Engineer: The target is the small subunit of a Ferrimonas NAD(P)H nitrite reductase: MSRYCTDWQDICALSELNPGEGVCALVQDQQLALFLLRSGQLFALDNHDPLGKANSVFRARVDEESRTLALEAAGQRRRYCLHSGRNLEQQEISLATFPVRVKNNRVQLALE

The starting design is a 91-residue minibinder: MSKIELEFDYGDLEKLFEILGLEDIKPINKKKKKYTVTFEPTKNGLSLKIYEDGDSKPSAKFILAMSKKEFKKFIKKFKKLSKKSKKKKKR

This is the structural model for those sequences.
């Protein structure tokens, strides 16, 4: 039961993130994709796209209305839910998601 | 270190990613002749932006959380990369 989430790691200033753009964060040897929405919501997902076999999730286009990510790699389009990480086309595939917050204008991430 | 900006070809950019632990980063447009990388030290480590030839907006942004020891280790590896690439291009 000790798998959270009280170990918040400070990553960057909020001002380093631009709404609508993904950023790759490397933290404790783990690559994460960070997305800030214009609403102010912040999401952190594993950067590895298992279907594209590449660390490319941070380059996804964000659809803020549907809260989905769209990737095109290897000639295929893939979509993932920002909140759950679930692939919309292949339900058994998902990206790990991580708690992320803003405190005192700092982006903080919880890793296991 | 201060904020710095350097030009890379694609092969040197791949080597930079390797020493940073950013392997398998894709897509980066391999058709571009040069890439400009900005390096900015931050409170938590290092921030990178990559600009492809002719672009005014970065094509990729990276936030690297590094300890002081890790940053020194990166600098050592980066100096080795810089030496190998000088045979071909200015830096």
């Amino acid at each position: 039961m000790s798998r959270y989430c009280t170990d918040w790691q400070d990553i960057c200033a909020l001002s380093e993130l631009n709404p609508g753009e993904g950023v790759c964060a490397l933290v404790q040897d783990q690559q994460l994709a960070l997305f800030l929405l214009r609403s102010g919501q912040l999401f952190a997902l594993d950067n590895h796209d298992p279907l594209g076999k590449a660390n490319s999730v941070f380059r996804a286009r964000v659809d803020e209305e549907s809260r989905t990510l769209a990737l095109e790699a290897a000639g295929q389009r893939r979509r993932y839910c920002l909140h759950s990480g679930r692939n919309l086309e292949q339900q058994e595939i998902s990206l790990a998601t991580f708690p992320v917050r803003v405190k005192n204008n700092r982006v903080q991430l919880a890793l296991e | 270190m201060s904020k710095i900006e350097l030009e890379f070809d694609y092969g040197d950019l791949e080597k930079l990613f390797e020493i940073l632990g950013l392997e398998d980063i894709k897509p980066i447009n391999k058709k571009k002749k040069k890439y400009t990388v900005t390096f900015e030290p931050t409170k938590n480590g290092l921030s990178l932006k990559i600009y492809e030839d002719g672009d005014s907006k970065p094509s990729a942004k990276f936030i690297l959380a590094m300890s002081k020891k890790e940053f020194k280790k990166f600098i050592k590896k980066f100096k080795k990369l810089s030496k190998k690439s000088k045979k071909k291009k200015k830096r």

How does it sit?

Analyst: Its fourth strand pairs backbone to backbone with the target strand carrying Cys24 and Leu26. Binder loop 22–27 lies against target Gln31, Asn55, Phe58 and Arg59, and another loop reaches target Asp10 and Arg106. All structures and binding effects here are computed, with no experimental measurement behind them.

Engineer: Binder Leu20 grazes target Leu26, while Lys61 rests on target Glu16 and Val23. Could p.Leu20Glu/p.Lys61Gln weaken the interaction?

Analyst: Yes, it likely weakens it greatly. Gln61 keeps its hydrogen bonds but stops packing against Glu16, Glu20 finds no partner, and binder residues 22 and 23 lose their contacts. Removing positive charge beside Glu16 may hurt, though neither replacement is isolated.

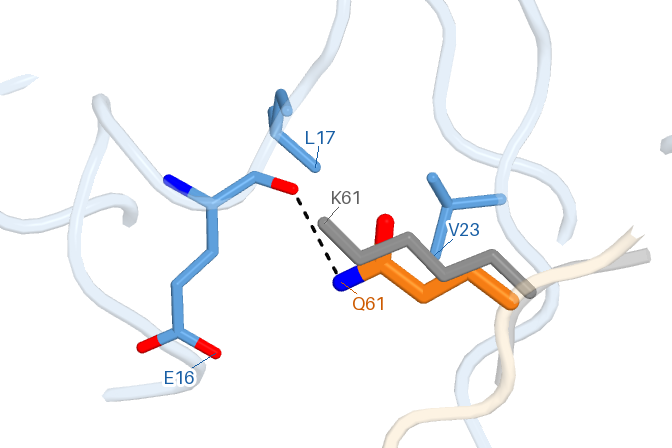
p.Lys61Gln near target Glu16, Leu17 and Val23, with the old side chain gray, the new one orange and target residues blue. In every panel, a dashed line is a polar contact in that particular model; the discussion ignores those that don't recur across predictions.

Engineer: Binder Pro27 touches target Arg59, Ser47 brushes target Glu16, and Phe62 lies on target Cys24 and Phe58. Does p.Pro27Gln/p.Ser47Tyr/p.Phe62Tyr impair binding?

Analyst: Yes, predicted binding is impaired. Tyr62 packs as before, Tyr47 engages Glu16, and Gln27 bonds to target Asn55, but binder residues 22 and 23 let go. Losing proline's rigidity may unsettle that loop.

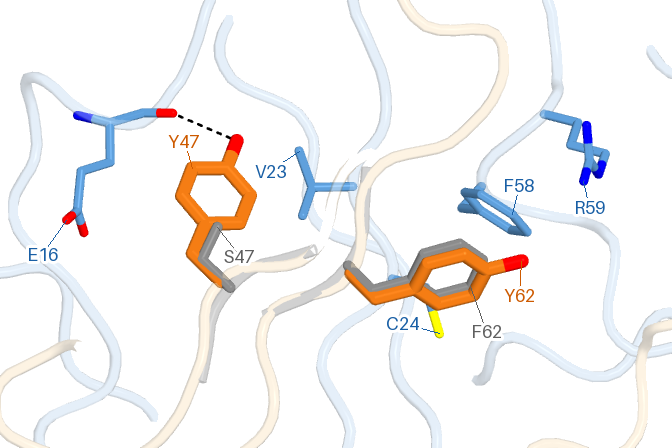
p.Phe62Tyr and p.Ser47Tyr with target Glu16, Cys24 and Phe58.

Engineer: Binder Ile25 packs against target Phe58, and Ile63 against target Cys12 and Val23. Should I expect p.Ile25Gln/p.Ile63Leu to leave binding intact, or change it?

Analyst: Expect it to stay about the same. Gln25 hydrogen-bonds to target Gln31, Asn55 and Arg59, and Leu63 adds target Ile11 and Ala25. Contacts lost at binder residues 22 and 23 may offset these gains. The starting design remains the running best.

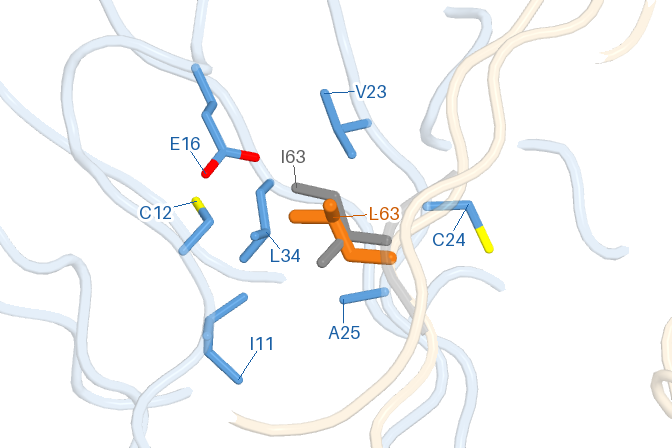
p.Ile63Leu among target Ile11, Cys12, Val23 and Ala25.

Engineer: Binder Lys57 forms a salt bridge with target Glu21, and Phe62 covers target Cys24 and Phe58. Does binding survive p.Lys57Arg/p.Phe62Leu intact?

Analyst: No, it is predicted to weaken. Arg57 loses the bridge despite keeping the charge, and Leu62 reaches only Cys24. Spanning to Phe58 may take an aromatic ring, but either loss could matter.

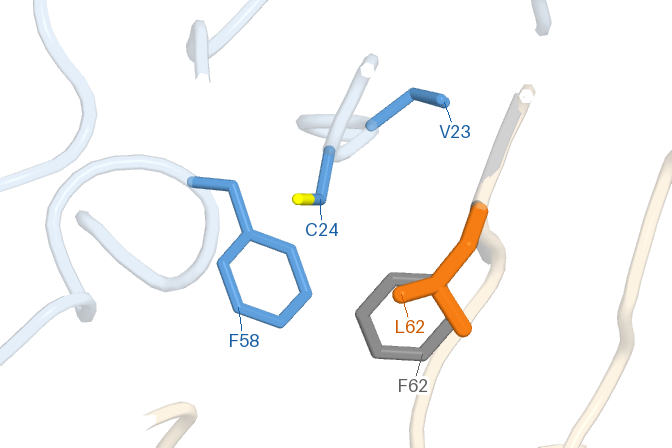
p.Phe62Leu beside target Val23, Cys24 and Phe58.

Engineer: Binder Leu20 skims target Leu26, and Asp24 shares a backbone hydrogen bond with target Asn55. Is p.Leu20Lys/p.Asp24Tyr likely to make the binder stickier?

Analyst: No, likely less sticky. Lys20 packs against Leu26, but Tyr24 loses the bond, and binder Gly21 takes over Glu23's backbone bonds to the target. The loop seems to slip out of register.

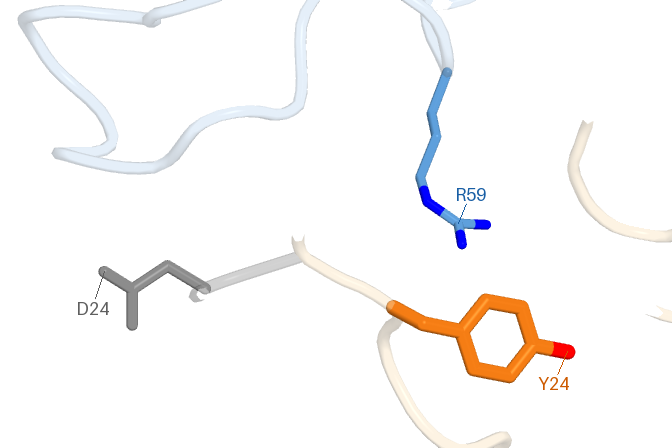
p.Asp24Tyr near target Arg59, with the old binder laid onto the new pose.

Engineer: Binder Glu23 bonds through its backbone to target Gln31 and Asn55, and Leu64 sits on target Leu26. Comment on whether p.Glu23Tyr/p.Leu64Val favours or disfavours binding.

Analyst: It favours binding in the model, and this variant becomes the running best. Both positions keep their contacts, and binder Ile63 gains target Ala25. That explains little, although valine's preference for strands may steady the pairing.

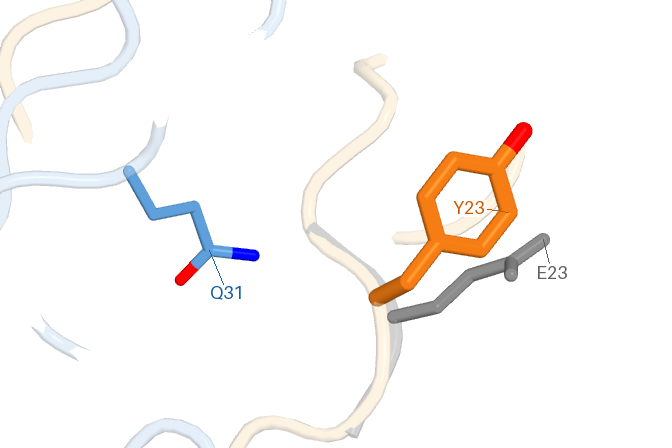
p.Glu23Tyr beside target Gln31.

Engineer: Binder Phe62 rests on target Cys24 and Phe58, and Ile63 on target Cys12, Val23 and Ala25. Could p.Phe62Tyr/p.Ile63Tyr weaken the interaction?

Analyst: Yes, it likely does. Tyr62 keeps its packing. Tyr63 reaches target Ile11 and Glu16 but leaves Ala25, and binder Asn44 loses its bonds to target Asp10. A ring at 63 may crowd the neighbouring loop.

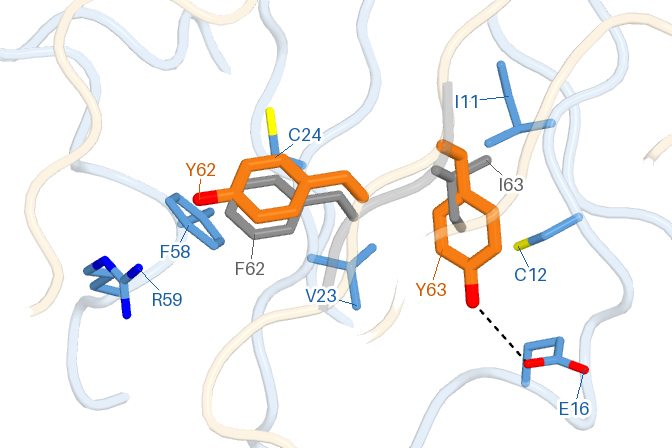
p.Ile63Tyr and p.Phe62Tyr with target Ile11, Glu16, Cys24 and Phe58.

Engineer: Binder Ser59 has a backbone bond to target Arg59, and Ala60 touches target Phe58. Does p.Ser59Asn/p.Ala60Glu impair binding?

Analyst: No, predicted binding is about unchanged, so the running best stands. Asn59 loses contact, while Glu60 stays on Phe58 and forms a salt bridge with Arg59, perhaps an even trade.

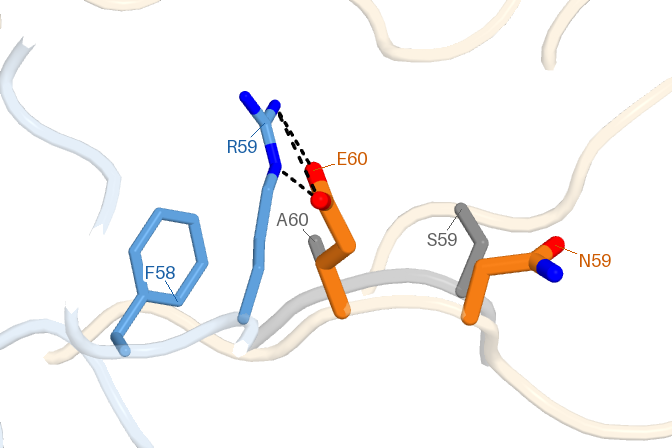
p.Ala60Glu and p.Ser59Asn beside target Phe58 and Arg59.

Engineer: Binder Thr42 grazes target Glu16, Ser59 bonds to target Arg59, and Ala65 touches target Val27. Should I expect p.Thr42Ile/p.Ser59Glu/p.Ala65Val to leave binding intact, or change it?

Analyst: Expect a change for the better, giving a new running best. Val65 covers target Ile11 as well as Val27, and binder Lys61 gains a salt bridge to Glu16. Ile42 and Glu59 make only glancing contacts. Extra hydrophobic burial plausibly helps, though the credit cannot be divided.

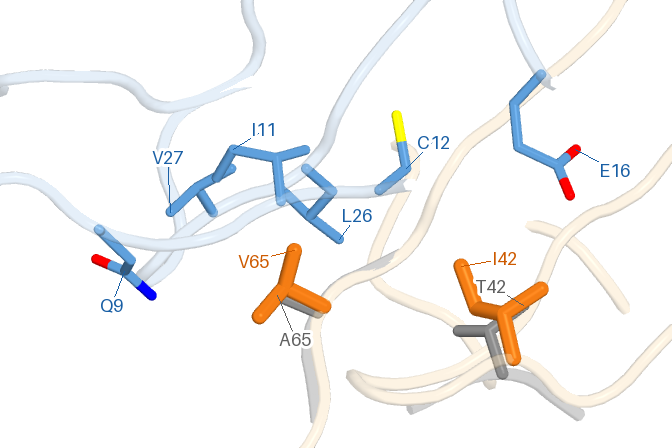
p.Ala65Val and p.Thr42Ile near target Ile11, Cys12, Glu16 and Val27.

Engineer: Binder Leu22 and Val64 both lean on target Leu26. Does binding survive p.Leu22Phe/p.Val64Leu intact?

Analyst: No, it is predicted to weaken sharply. Both still touch Leu26, and Phe22 adds target Cys24 and Gln31, so the contacts do not explain the drop. Two larger side chains may crowd one spot.

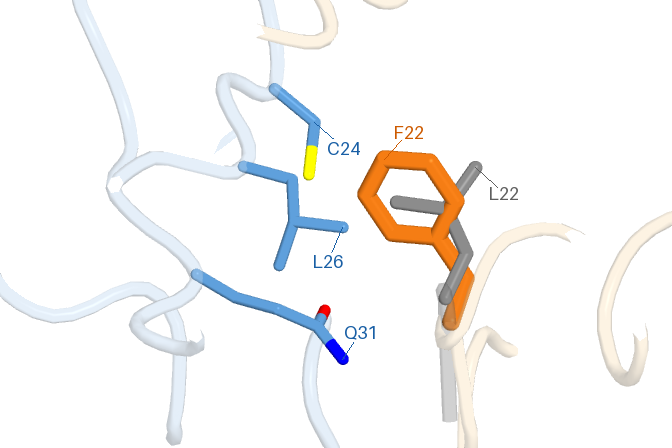
p.Leu22Phe against target Cys24, Leu26 and Gln31.

Engineer: Binder Ile42 brushes target Ile11, Cys12 and Glu16, while Val65 packs against target Ile11 and Val27. Is p.Ile42Phe/p.Val65Tyr likely to make the binder stickier?

Analyst: No, likely less sticky. Tyr65 leaves Ile11, Phe42 only skims it, and binder Asn44 releases target Asp10. This corner may be too tight for the pair of rings.

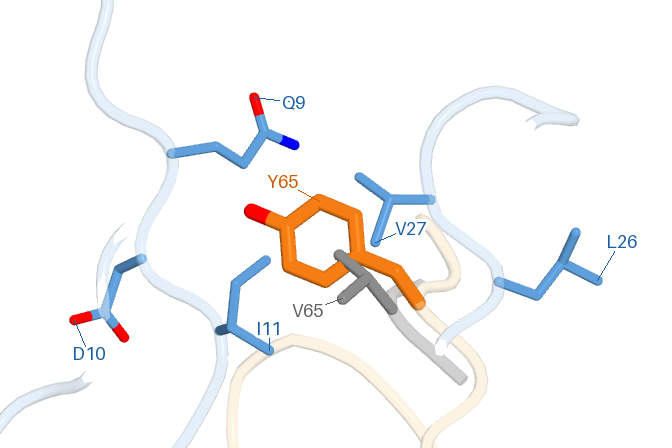
p.Val65Tyr near target Asp10, Ile11 and Val27.

Engineer: Binder Ile25 lies against target Asn55 and Phe58, and Ala60 also touches Phe58. Comment on whether p.Ile25Ala/p.Ala60Ser favours or disfavours binding.

Analyst: It favours predicted binding, and both replacements join the running best. Ser60 stays on Phe58, while Ala25 trades its packing for a backbone bond to target Arg59. A smaller side chain may let the loop settle closer.

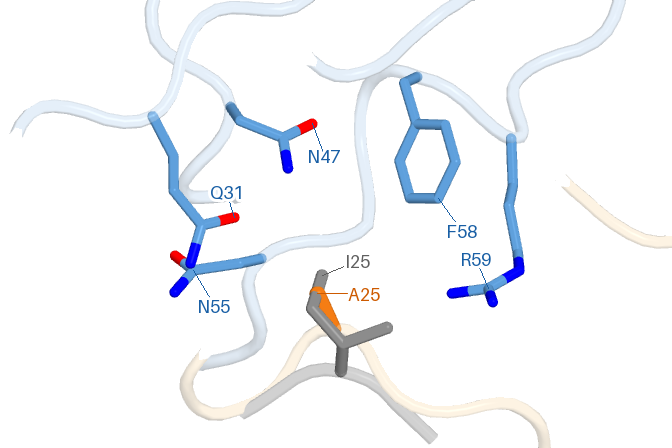
p.Ile25Ala among target Gln31, Asn55, Phe58 and Arg59.

Engineer: Binder Asp24 packs against target Asn55 and bonds to its backbone, while Arg91 has no lasting partner. Could p.Asp24Gly/p.Arg91Asn weaken the interaction?

Analyst: Unlikely; it should stay similar, and neither replacement is kept. Gly24 retains the backbone bond and Asn91 stays free, suggesting that the side chain at 24 contributes little.

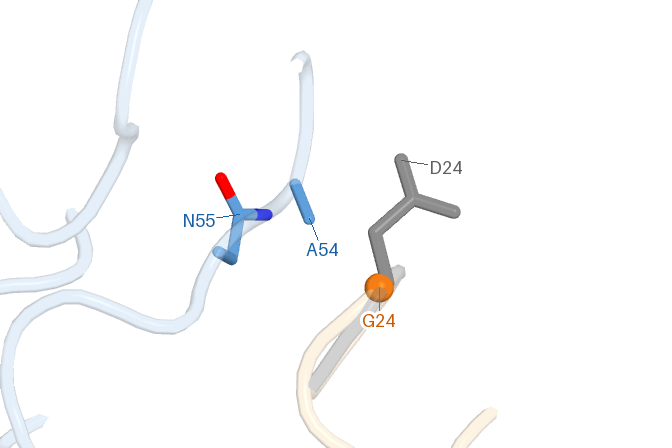
p.Asp24Gly beside target Ala54 and Asn55.

Engineer: Binder Lys26 only grazes target Arg59, and Lys33 makes no stable contact. Does p.Lys26Glu/p.Lys33Asp impair binding?

Analyst: Yes, predicted binding is severely impaired. Neither new residue holds the target, and binder Leu22 and Tyr23 lose their grip. The charge reversals may disturb the loop indirectly, but the cause is unclear.

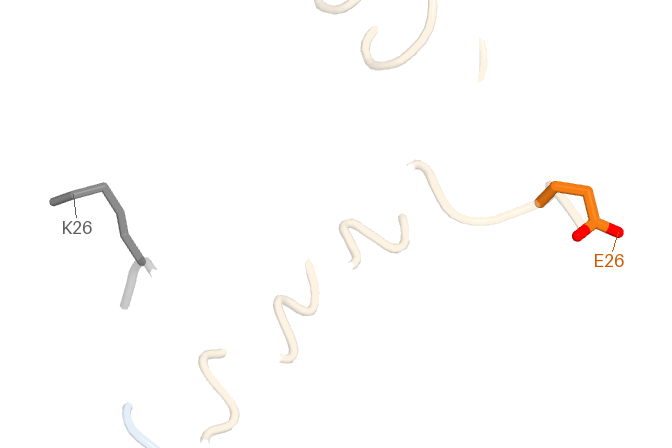
p.Lys26Glu with the old binder laid onto the new pose and no target residue close enough to draw.

Engineer: Binder Lys26 skims target Arg59, Phe62 covers target Cys24 and Phe58, and Ser85 has no steady partner. Should I expect p.Lys26Glu/p.Phe62Tyr/p.Ser85Ile to leave binding intact, or change it?

Analyst: Expect a change for the worse. Tyr62 packs as before and Ile85 stays free, but Glu26 moves onto target Ala54 and Ser56, and binder Ala25 loses its bond to Arg59. Both variants carrying Glu26 disturb this loop, making it a suspect.

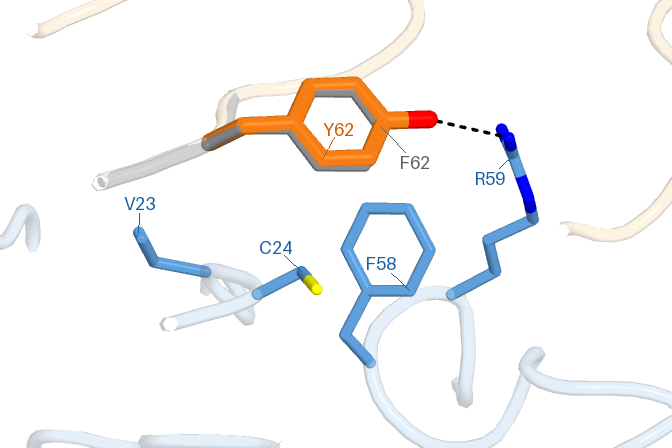
p.Phe62Tyr with target Val23, Cys24, Phe58 and Arg59.

Engineer: Binder Asp24 holds target Asn55, and Phe62 lies on target Cys24 and Phe58. Does binding survive p.Asp24Gly/p.Phe62Tyr intact?

Analyst: Yes, essentially intact in the prediction, and the running best stays. Gly24 keeps the backbone bond, and Tyr62 adds a hydrogen bond to target Arg59. Tyrosine seems tolerated here, so the earlier declines with it may stem from the accompanying replacements.

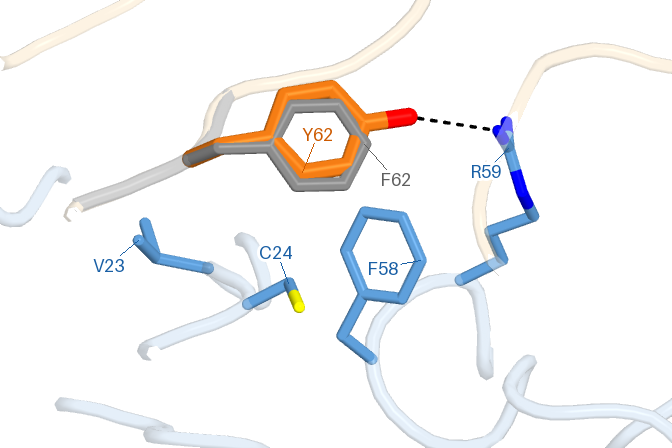
p.Phe62Tyr beside target Cys24, Phe58 and Arg59.

Engineer: Binder Leu20 brushes target Leu26, Glu59 now forms a salt bridge with target Arg59, and Ser60 touches target Phe58. Is p.Leu20Met/p.Glu59Lys/p.Ser60Ala likely to make the binder stickier?

Analyst: No, likely less sticky. Met20 and Ala60 keep similar contacts, but the bridge disappears, as does binder Ala25's bond to Arg59. Putting lysine beside the target's arginine plausibly turns attraction into repulsion.

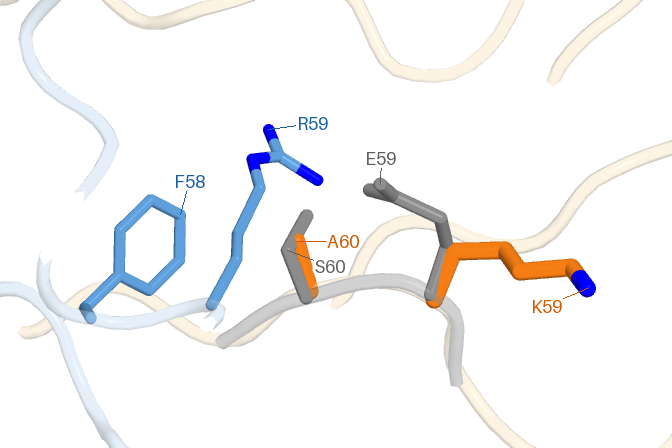
p.Ser60Ala and p.Glu59Lys beside target Phe58 and Arg59.

Engineer: Binder Lys43 lies against target Arg106, Glu59 pairs with target Arg59, and Ile63 packs against target Cys12, Glu16 and Ala25. Comment on whether p.Lys43Ala/p.Glu59Phe/p.Ile63Arg favours or disfavours binding.

Analyst: It strongly disfavours predicted binding. Ala43 loses contact, Phe59 swaps the salt bridge for packing, and binder Lys57 releases target Glu21. Arg63 bridges to Glu16 but abandons its hydrophobic packing, probably a poor exchange.

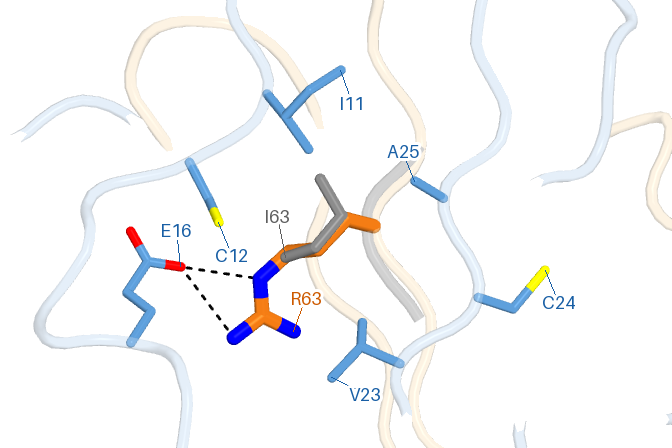
p.Ile63Arg near target Cys12, Glu16, Val23 and Ala25.

Engineer: Which design comes out best overall?

Analyst: The one carrying p.Glu23Tyr/p.Ile25Ala/p.Thr42Ile/p.Ser59Glu/p.Ala60Ser/p.Leu64Val/p.Ala65Val. It is predicted to bind far better than the start, with a confidently modelled interface: MSKIELEFDYGDLEKLFEILGLYDAKPINKKKKKYTVTFEPIKNGLSLKIYEDGDSKPESKFIVVMSKKEFKKFIKKFKKLSKKSKKKKKR

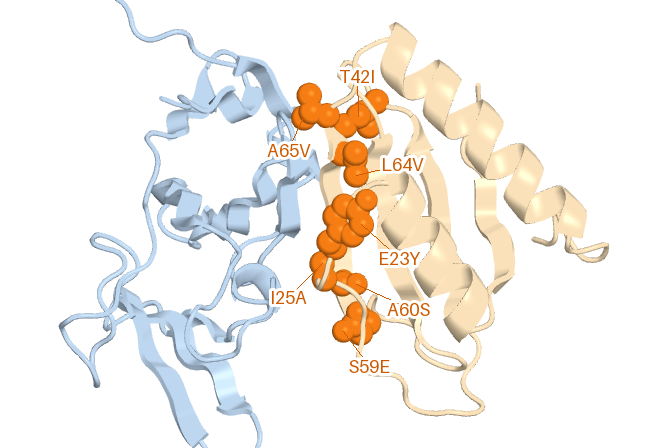
The final complex, with the target pale blue, the binder pale orange and side chains that differ from the start as orange spheres.

Engineer: What does this target want from a binder?

Analyst: The predictions favour a strand at binder positions 61–65, paired with the backbone of target Cys24 and Leu26. They favour an aromatic ring at 62 over target Phe58, isoleucine or leucine at 63, and compact valines at 64 and 65 against target Leu26, Ile11 and Val27. Around that core, they favour complementary charges: binder Lys57 to target Glu21, Lys61 to target Glu16, and Glu59 to target Arg59.

The binder's loop at 22–25 works largely through its backbone, bonding to target Gln31, Asn55 and Arg59, with Leu22 resting on target Leu26 and a small side chain sufficing at 25. Binder Asn44 holds target Asp10.

Since the replacements come in groups, the cautions are inferences. The predictions argue against rings at binder 22, 24, 42, 63 and 65, charged residues at 20 and 63, glutamate at 26 and lysine at 59. Extra contacts often fail to help when the binder's loops lose their hold on the target.